Designing a minibinder against a bacterial cold-shock domain protein

The target is a bacterial protein containing a cold-shock domain (CSD): MQGKVKMFNQEKGYGFITLEDGRDVFFHYSQLMMEGFKTIDADAKVEFELVETERGLQAHNIVKL

The starting design is an 88-residue minibinder: PPVEEMSRAEQYDHLGSIGANLLDLLDEAGKPEFEKLIEIIIQIFKAAFSQNVRKIKELVEELRRKGFKYPVVMEHVKKFEKVLKALQ

Co-folded model of the target and the binder:
Amino acid sequence: MQGKVKMFNQEKGYGFITLEDGRDVFFHYSQLMMEGFKTIDADAKVEFELVETERGLQAHNIVKL
Amino acid sequence: PPVEEMSRAEQYDHLGSIGANLLDLLDEAGKPEFEKLIEIIIQIFKAAFSQNVRKIKELVEELRRKGFKYPVVMEHVKKFEKVLKALQ
């Protein structure tokens, strides 16, 4: 699934991705699939797995496009 | 600085910091009963980013109702409420 990063708070380690349908999906920085320092800029285009959890909808295995 | 001396933007950011600290503590504890509390905290992050004070108040009240028996939850609820009072 694809979306665009709405915000990422590097100090707190969380962010949201906006889907094409307008929904915002939460992600934890551990789901950013990069080596080394995990960070991502607002408006970055990403591909990810949308996962329904007890914590709500989350974005997993996030790859910058 | 004291919450009352923060700008409004800083006050919304502080709500995120309070929530992130609590989320980390509950996540580290790993108890299934905390999953719903964490879900509420995630909703608080979204509401704080949108600066929706009414929604934040509703979510903090729900956090209190569902988490009142856990001292760590109540400690953070009080911090949320202090920021919300300043945001009036």

The site centres on the target's aromatic strand residues Tyr14, Phe16 and Phe26. Around them lie Lys6, Met7 and Asp24, also in strands, and Lys12, Glu54 and Arg55 in loops. The binder meets this surface with its first two helices. All structures and binding effects here are computed, and none is measured. Each variant is compared with the parent sequence, meaning the best design up to that point, and its swaps are carried forward only if it improves on that parent.

1. Binder Ile42, in the second helix, rests against target Phe26. What happens on swapping Ile42 to Trp? Predicted binding is much weaker, and the variant cannot be placed reliably on the target. The large indole ring probably needs more room than this position offers.

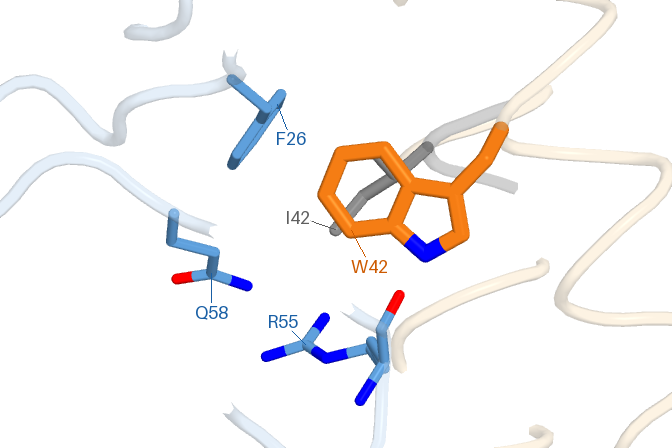
Ile42 to Trp near target Phe26, Arg55 and Gln58, with the old side chain in gray, the new one in orange and target residues in blue. Throughout, dashed lines are the polar contacts of just the one model drawn; the description keeps to bonds found in a majority of the models.

2. Binder Pro32, early in the second helix, only grazes target Glu54. What does Pro32 to Lys do? The predicted effect is strongly negative. No dependable bound structure emerges, and so faint an original contact does not explain the loss. Proline may matter for shaping the start of the helix.

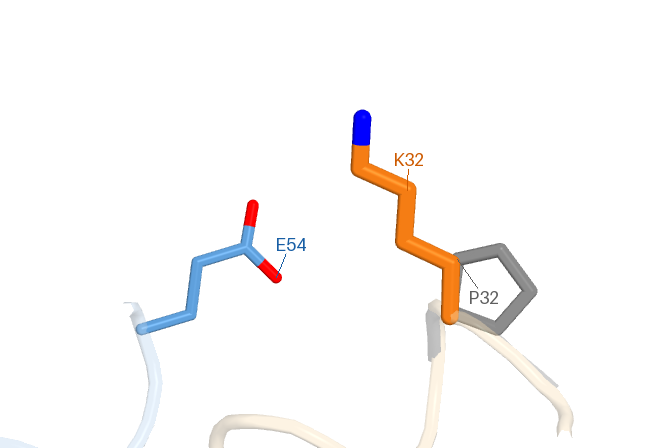
Pro32 to Lys beside target Glu54, with the variant laid onto the parent's pose.

3. Binder Phe45, in the second helix, touches target Tyr14, Phe16 and Phe26. How does Phe45 to Met fare? Predicted affinity increases greatly, and this variant becomes the parent sequence. Met45 keeps only the Tyr14 contact here, while binder Ala20 now reaches Tyr14 too. A flexible side chain may let the helices settle against the target better than a rigid ring does.

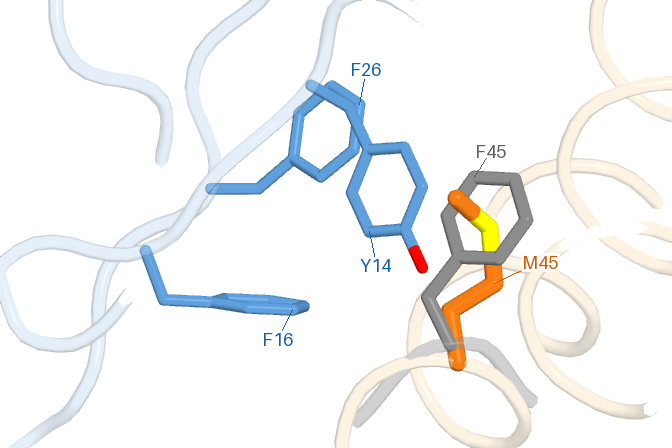
Phe45 to Met among target Tyr14, Phe16 and Phe26.

4. Binder Ser17, in the first helix, brushes target Asn9 and Lys12. Binder Glu35, in the second, forms a salt bridge with target Arg55, close to the similarly negative Glu54. What follows from Ser17 to Trp together with Glu35 to Trp? The variant is predicted to bind far worse, and its position on the target is uncertain. The lost charge pair, the added bulk or both could be responsible.

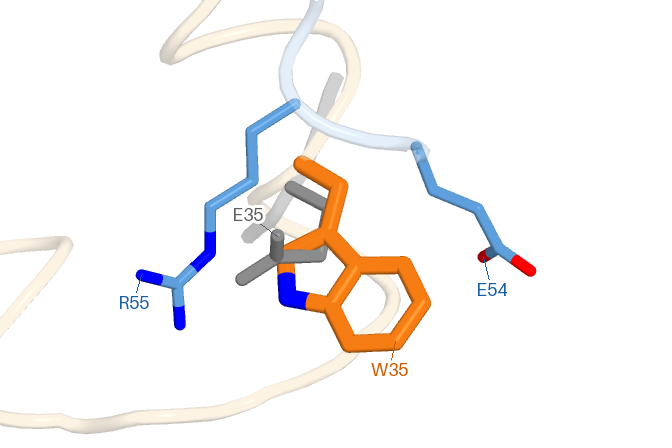
Glu35 to Trp beside target Glu54 and Arg55.

5. Binder Leu23, in the first helix, lies against target Phe26. Does Leu23 to Glu help or hurt? The modelled interaction gets much weaker, even though Glu23 forms a salt bridge with target Arg55. The new charge pair apparently cannot repay the loss of hydrophobic cover on the aromatic ring.

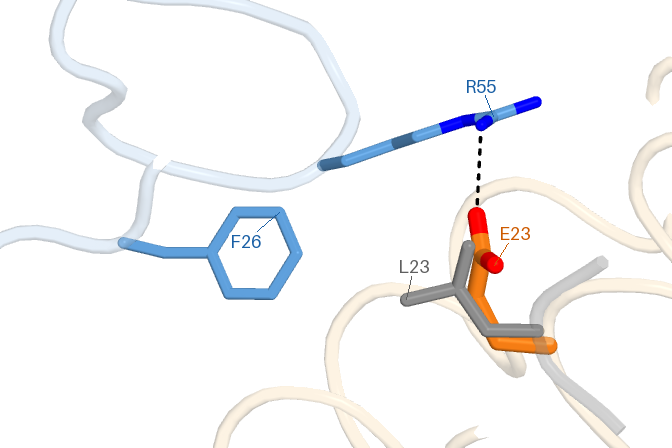
Leu23 to Glu with target Phe26 and Arg55.

6. In the binder's second helix, Glu39 leans on target Arg55 and Met45 on target Tyr14. What comes of pairing Glu39 to Trp with Met45 to Ile? Predicted affinity decreases sharply. Trp39 still meets Arg55, and Ile45 touches target Tyr14 and Phe16, so the contacts offer no clear cause. Branched isoleucine may fit less easily than methionine, but the swaps are not tested separately.

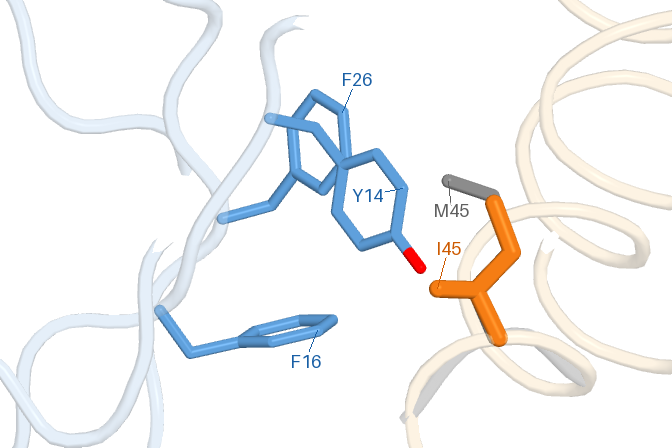
Met45 to Ile near target Tyr14, Phe16 and Phe26.

7. Binder Glu35 pairs with target Arg55, and binder Glu39 lies against the same arginine. What if the swaps are Glu35 to Asp and Glu39 to Tyr? Predicted binding is stronger, and both enter the parent sequence. Asp35 keeps the salt bridge and also rests on target Glu54, Tyr39 covers target Arg55 and Gly56, and binder Ile42 gains contact with target Phe16. Together, a shorter acid and a flat ring seem to fit this loop more closely.

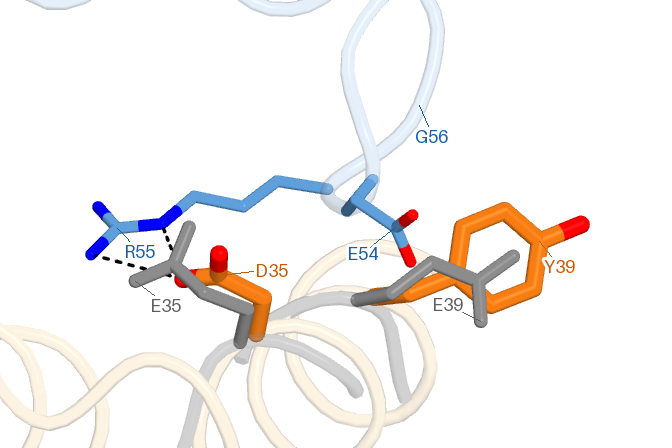
Glu35 to Asp and Glu39 to Tyr beside target Glu54, Arg55 and Gly56.

8. Binder Ile42 now touches target Phe16 as well as Phe26. How does Ile42 to Trp behave in this setting? The predicted effect is again strongly negative, with no trustworthy bound arrangement. The same result in two parents suggests that the difficulty lies in the space at position 42 itself.

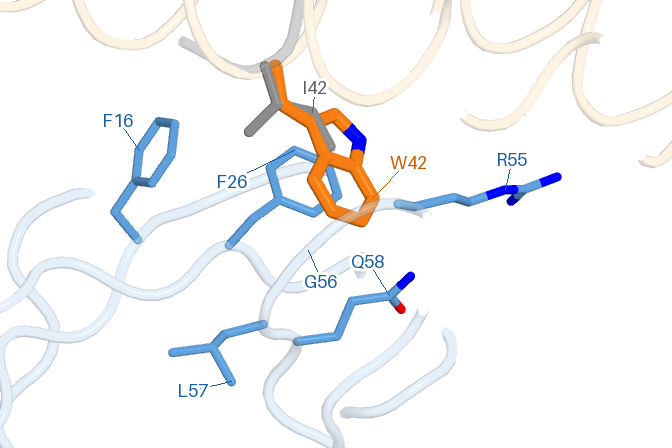
Ile42 to Trp with target Phe16, Phe26 and the stretch from Arg55 to Gln58.

9. Binder Asp27, in the first helix, makes a salt bridge with target Arg55, while binder Ile42 sits on target Phe16 and Phe26. Where do Asp27 to Tyr and Ile42 to Tyr lead? Predicted binding is far weaker, and the complex is too uncertain to read contacts from. Crowding by a ring at position 42 would agree with the tryptophan variants, although removing the acid may contribute.

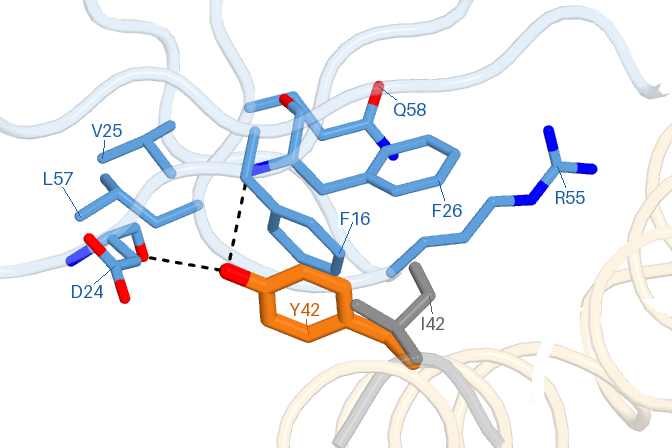
Ile42 to Tyr amid target residues including Phe16, Asp24, Phe26 and Arg55.

10. Late in the binder's second helix, Phe49 contacts target Lys6 and Met7, and Ser50 just reaches Lys6. What is the effect of Phe49 to Val with Ser50 to Tyr? The modelled interaction gets stronger, and the parent sequence takes both swaps. Val49 retains those contacts and adds target Phe16. Tyr50 lies against target Lys6 and Asp24 and hydrogen-bonds to the latter. Moving the bulk one position along may suit this edge of the site, though neither swap can be credited alone.

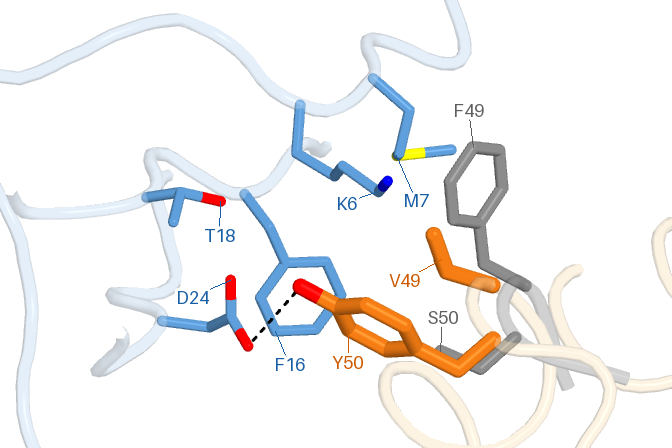
Phe49 to Val and Ser50 to Tyr with target Lys6, Met7, Phe16, Thr18 and Asp24.

11. Binder Ala20, in the first helix, nestles against target Lys12 and Tyr14, and binder Ile38, in the second, against target Arg55. How do Ala20 to Leu and Ile38 to Trp perform? This variant is predicted to bind worse. Both new residues keep their partners, but binder Asn21 loses a hydrogen bond to target Lys12, and binder Leu23 leaves target Phe26. The extra bulk may prop the first helix away from the surface.

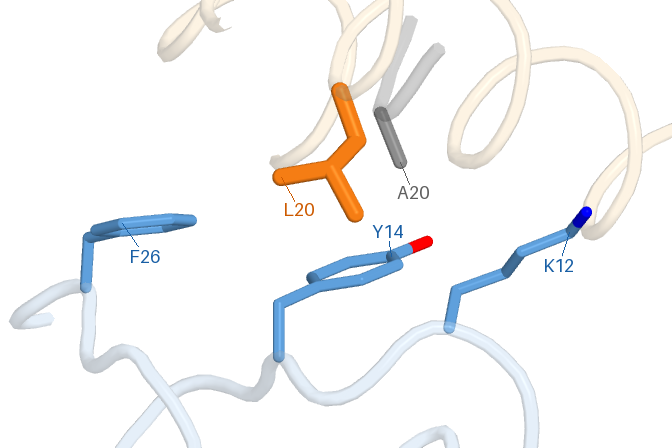
Ala20 to Leu near target Lys12, Tyr14 and Phe26.

12. Binder Lys46, in the second helix, stretches across target Phe16 and Asp24. What does Lys46 to Arg change? Predicted affinity stays about the same, so the parent keeps lysine. Arg46 holds both contacts and adds a salt bridge with Asp24. The cost of stripping water from the charges may cancel what their pairing gains.

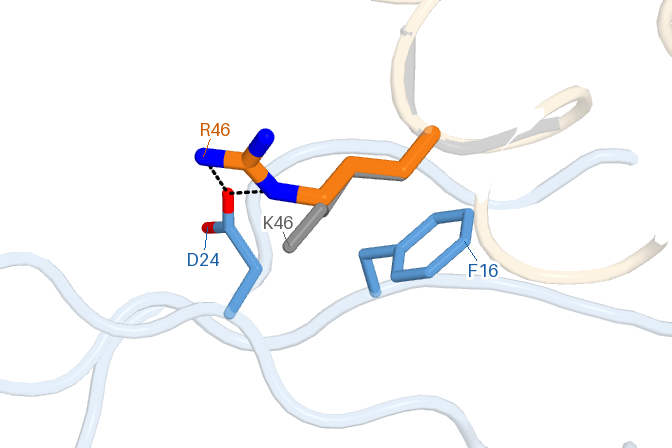
Lys46 to Arg beside target Phe16 and Asp24.

13. In the binder's first helix, Gly16 skims target Tyr14 and Leu23 rests on target Phe26. What results from Gly16 to Val plus Leu23 to Ile? Predicted affinity decreases greatly. Val16 makes only glancing contact with target Met7, as does Ile23 with Tyr14 and Phe26. The binder's own Asp24 gains a hydrogen bond to target Tyr14, but binder Met45 loses its contact with that ring. Either side chain, branching close to the backbone, could disturb how the helices sit.

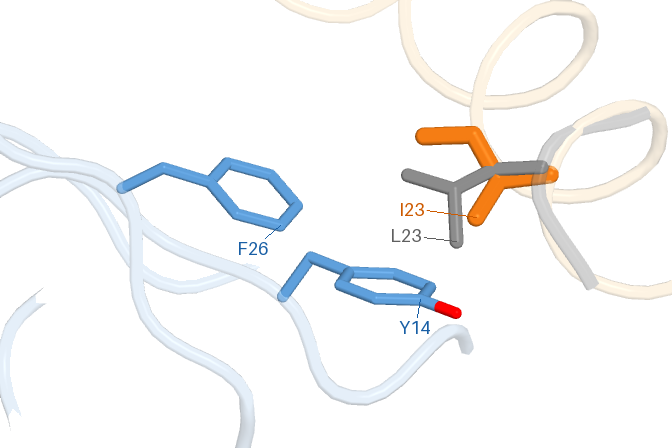
Leu23 to Ile with target Tyr14 and Phe26.

14. Also in the binder's first helix, Asn21 hydrogen-bonds to target Lys12 and Asp27 pairs with target Arg55. What about Asn21 to Asp combined with Asp27 to Ser? The modelled interaction is essentially unchanged, and neither swap is kept. Asp21 forms a salt bridge with Lys12, while Ser27 hydrogen-bonds to Arg55. A charge pair gained at one loop may offset the one lost at the other.

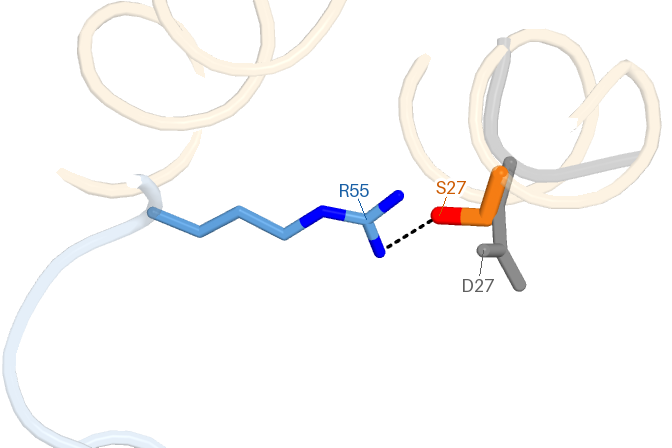
Asp27 to Ser beside target Arg55.

15. Binder Tyr39 covers target Arg55 and Gly56, and binder Lys46 spans target Phe16 and Asp24. How does a variant with Tyr39 to Arg and Lys46 to Arg compare? The predicted effect is about neutral, so the parent stands. Arg39 lies along Arg55 and hydrogen-bonds to the backbone of target Glu54, while Arg46 again pairs with Asp24. Since Lys46 to Arg alone makes little difference, position 39 appears to accept arginine about as well as tyrosine.

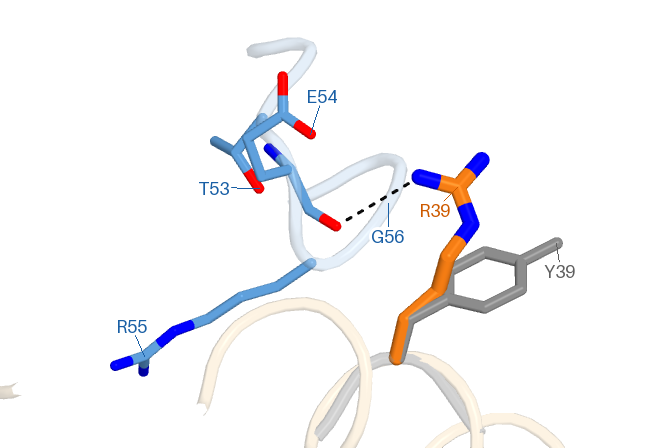
Tyr39 to Arg near target Thr53, Glu54, Arg55 and Gly56.

16. Binder Asp27 has its salt bridge with target Arg55, and binder Tyr50 engages target Lys6 and Asp24. What do Asp27 to Met and Tyr50 to Ile bring? The variant is predicted to bind much worse. Met27 scarcely reaches Arg55, Ile50 only brushes Lys6, and binder Ile42 loses target Phe16. These nonpolar side chains cannot replace the polar bonds, which probably accounts for the loss, though each swap's share is unknown.

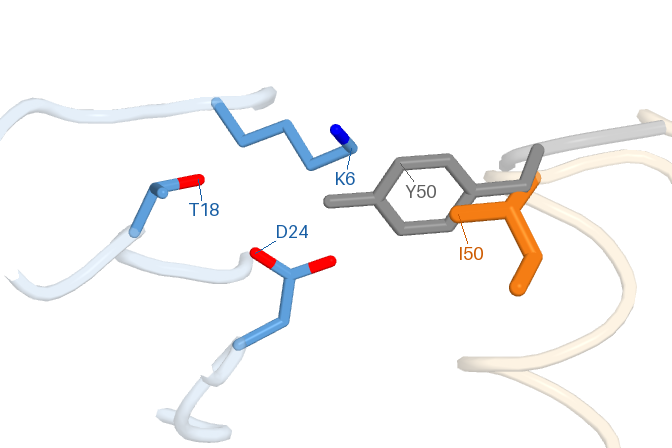
Tyr50 to Ile with target Lys6, Thr18 and Asp24.

17. Binder Asp35 touches target Glu54 and Arg55, sharing the charge of the first and forming a salt bridge with the second. Which way does Asp35 to Leu tip the balance? The modelled interaction gets far weaker. Leu35 touches only Glu54, and binder Tyr39 loses its contacts with target Arg55 and Gly56. The salt bridge seems to outweigh the nearby repulsion, perhaps by holding the loop where tyrosine can reach it.

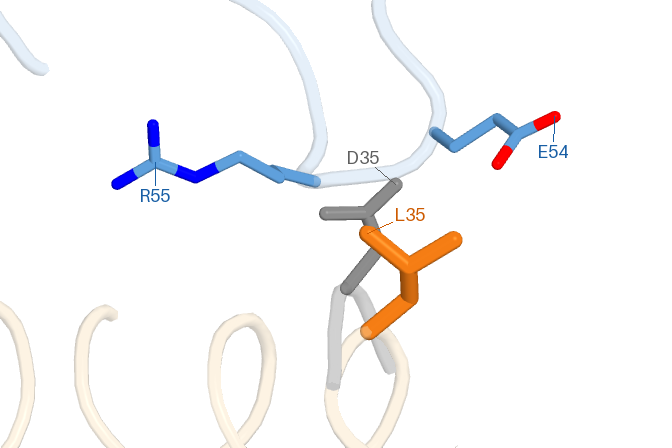
Asp35 to Leu beside target Glu54 and Arg55.

The best design overall is variant 10, which carries Glu35 to Asp, Glu39 to Tyr, Phe45 to Met, Phe49 to Val and Ser50 to Tyr. Its interface is modelled with confidence, and its predicted binding is much stronger than that of the starting design.

Its sequence is: PPVEEMSRAEQYDHLGSIGANLLDLLDEAGKPEFDKLIYIIIQIMKAAVYQNVRKIKELVEELRRKGFKYPVVMEHVKKFEKVLKALQ

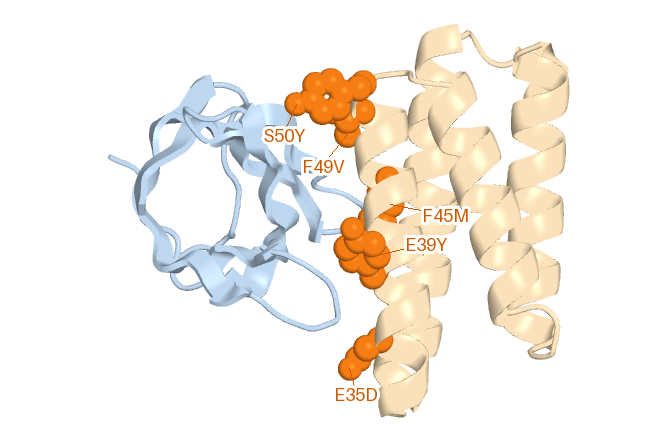
The whole final complex, with the target in pale blue, the binder in pale orange and the side chains that differ from the start as orange spheres.

Over the target's aromatic centre, the predictions favor nonaromatic hydrophobic side chains of modest size. Binder Ala20 meets target Lys12 and Tyr14, Leu23 meets Phe26, Ile42 meets Phe16 and Phe26, and Met45 meets Tyr14 and, in the final complex, Phe16. Flexible methionine at 45 is the only swap to give a predicted gain on its own.

At the rim, they favor polar partners. Target Arg55 is best served by an acid at binder position 35, an acid or possibly a small hydrogen-bonding residue at 27, and close contact from Ile38 and tyrosine or arginine at 39. Target Lys12 takes asparagine or possibly aspartate at binder position 21. Toward target Lys6, Met7 and Asp24, the favored binder combination is Val49 with Tyr50, alongside lysine or arginine at 46.

The predictions argue against large rings at binder position 42, an acid at 23, lysine in place of Pro32, and removing the acid at 35. Paired swaps also suggest avoiding extra bulk at 16, 17, 20 and 38, and nonpolar replacements at 27 and 50.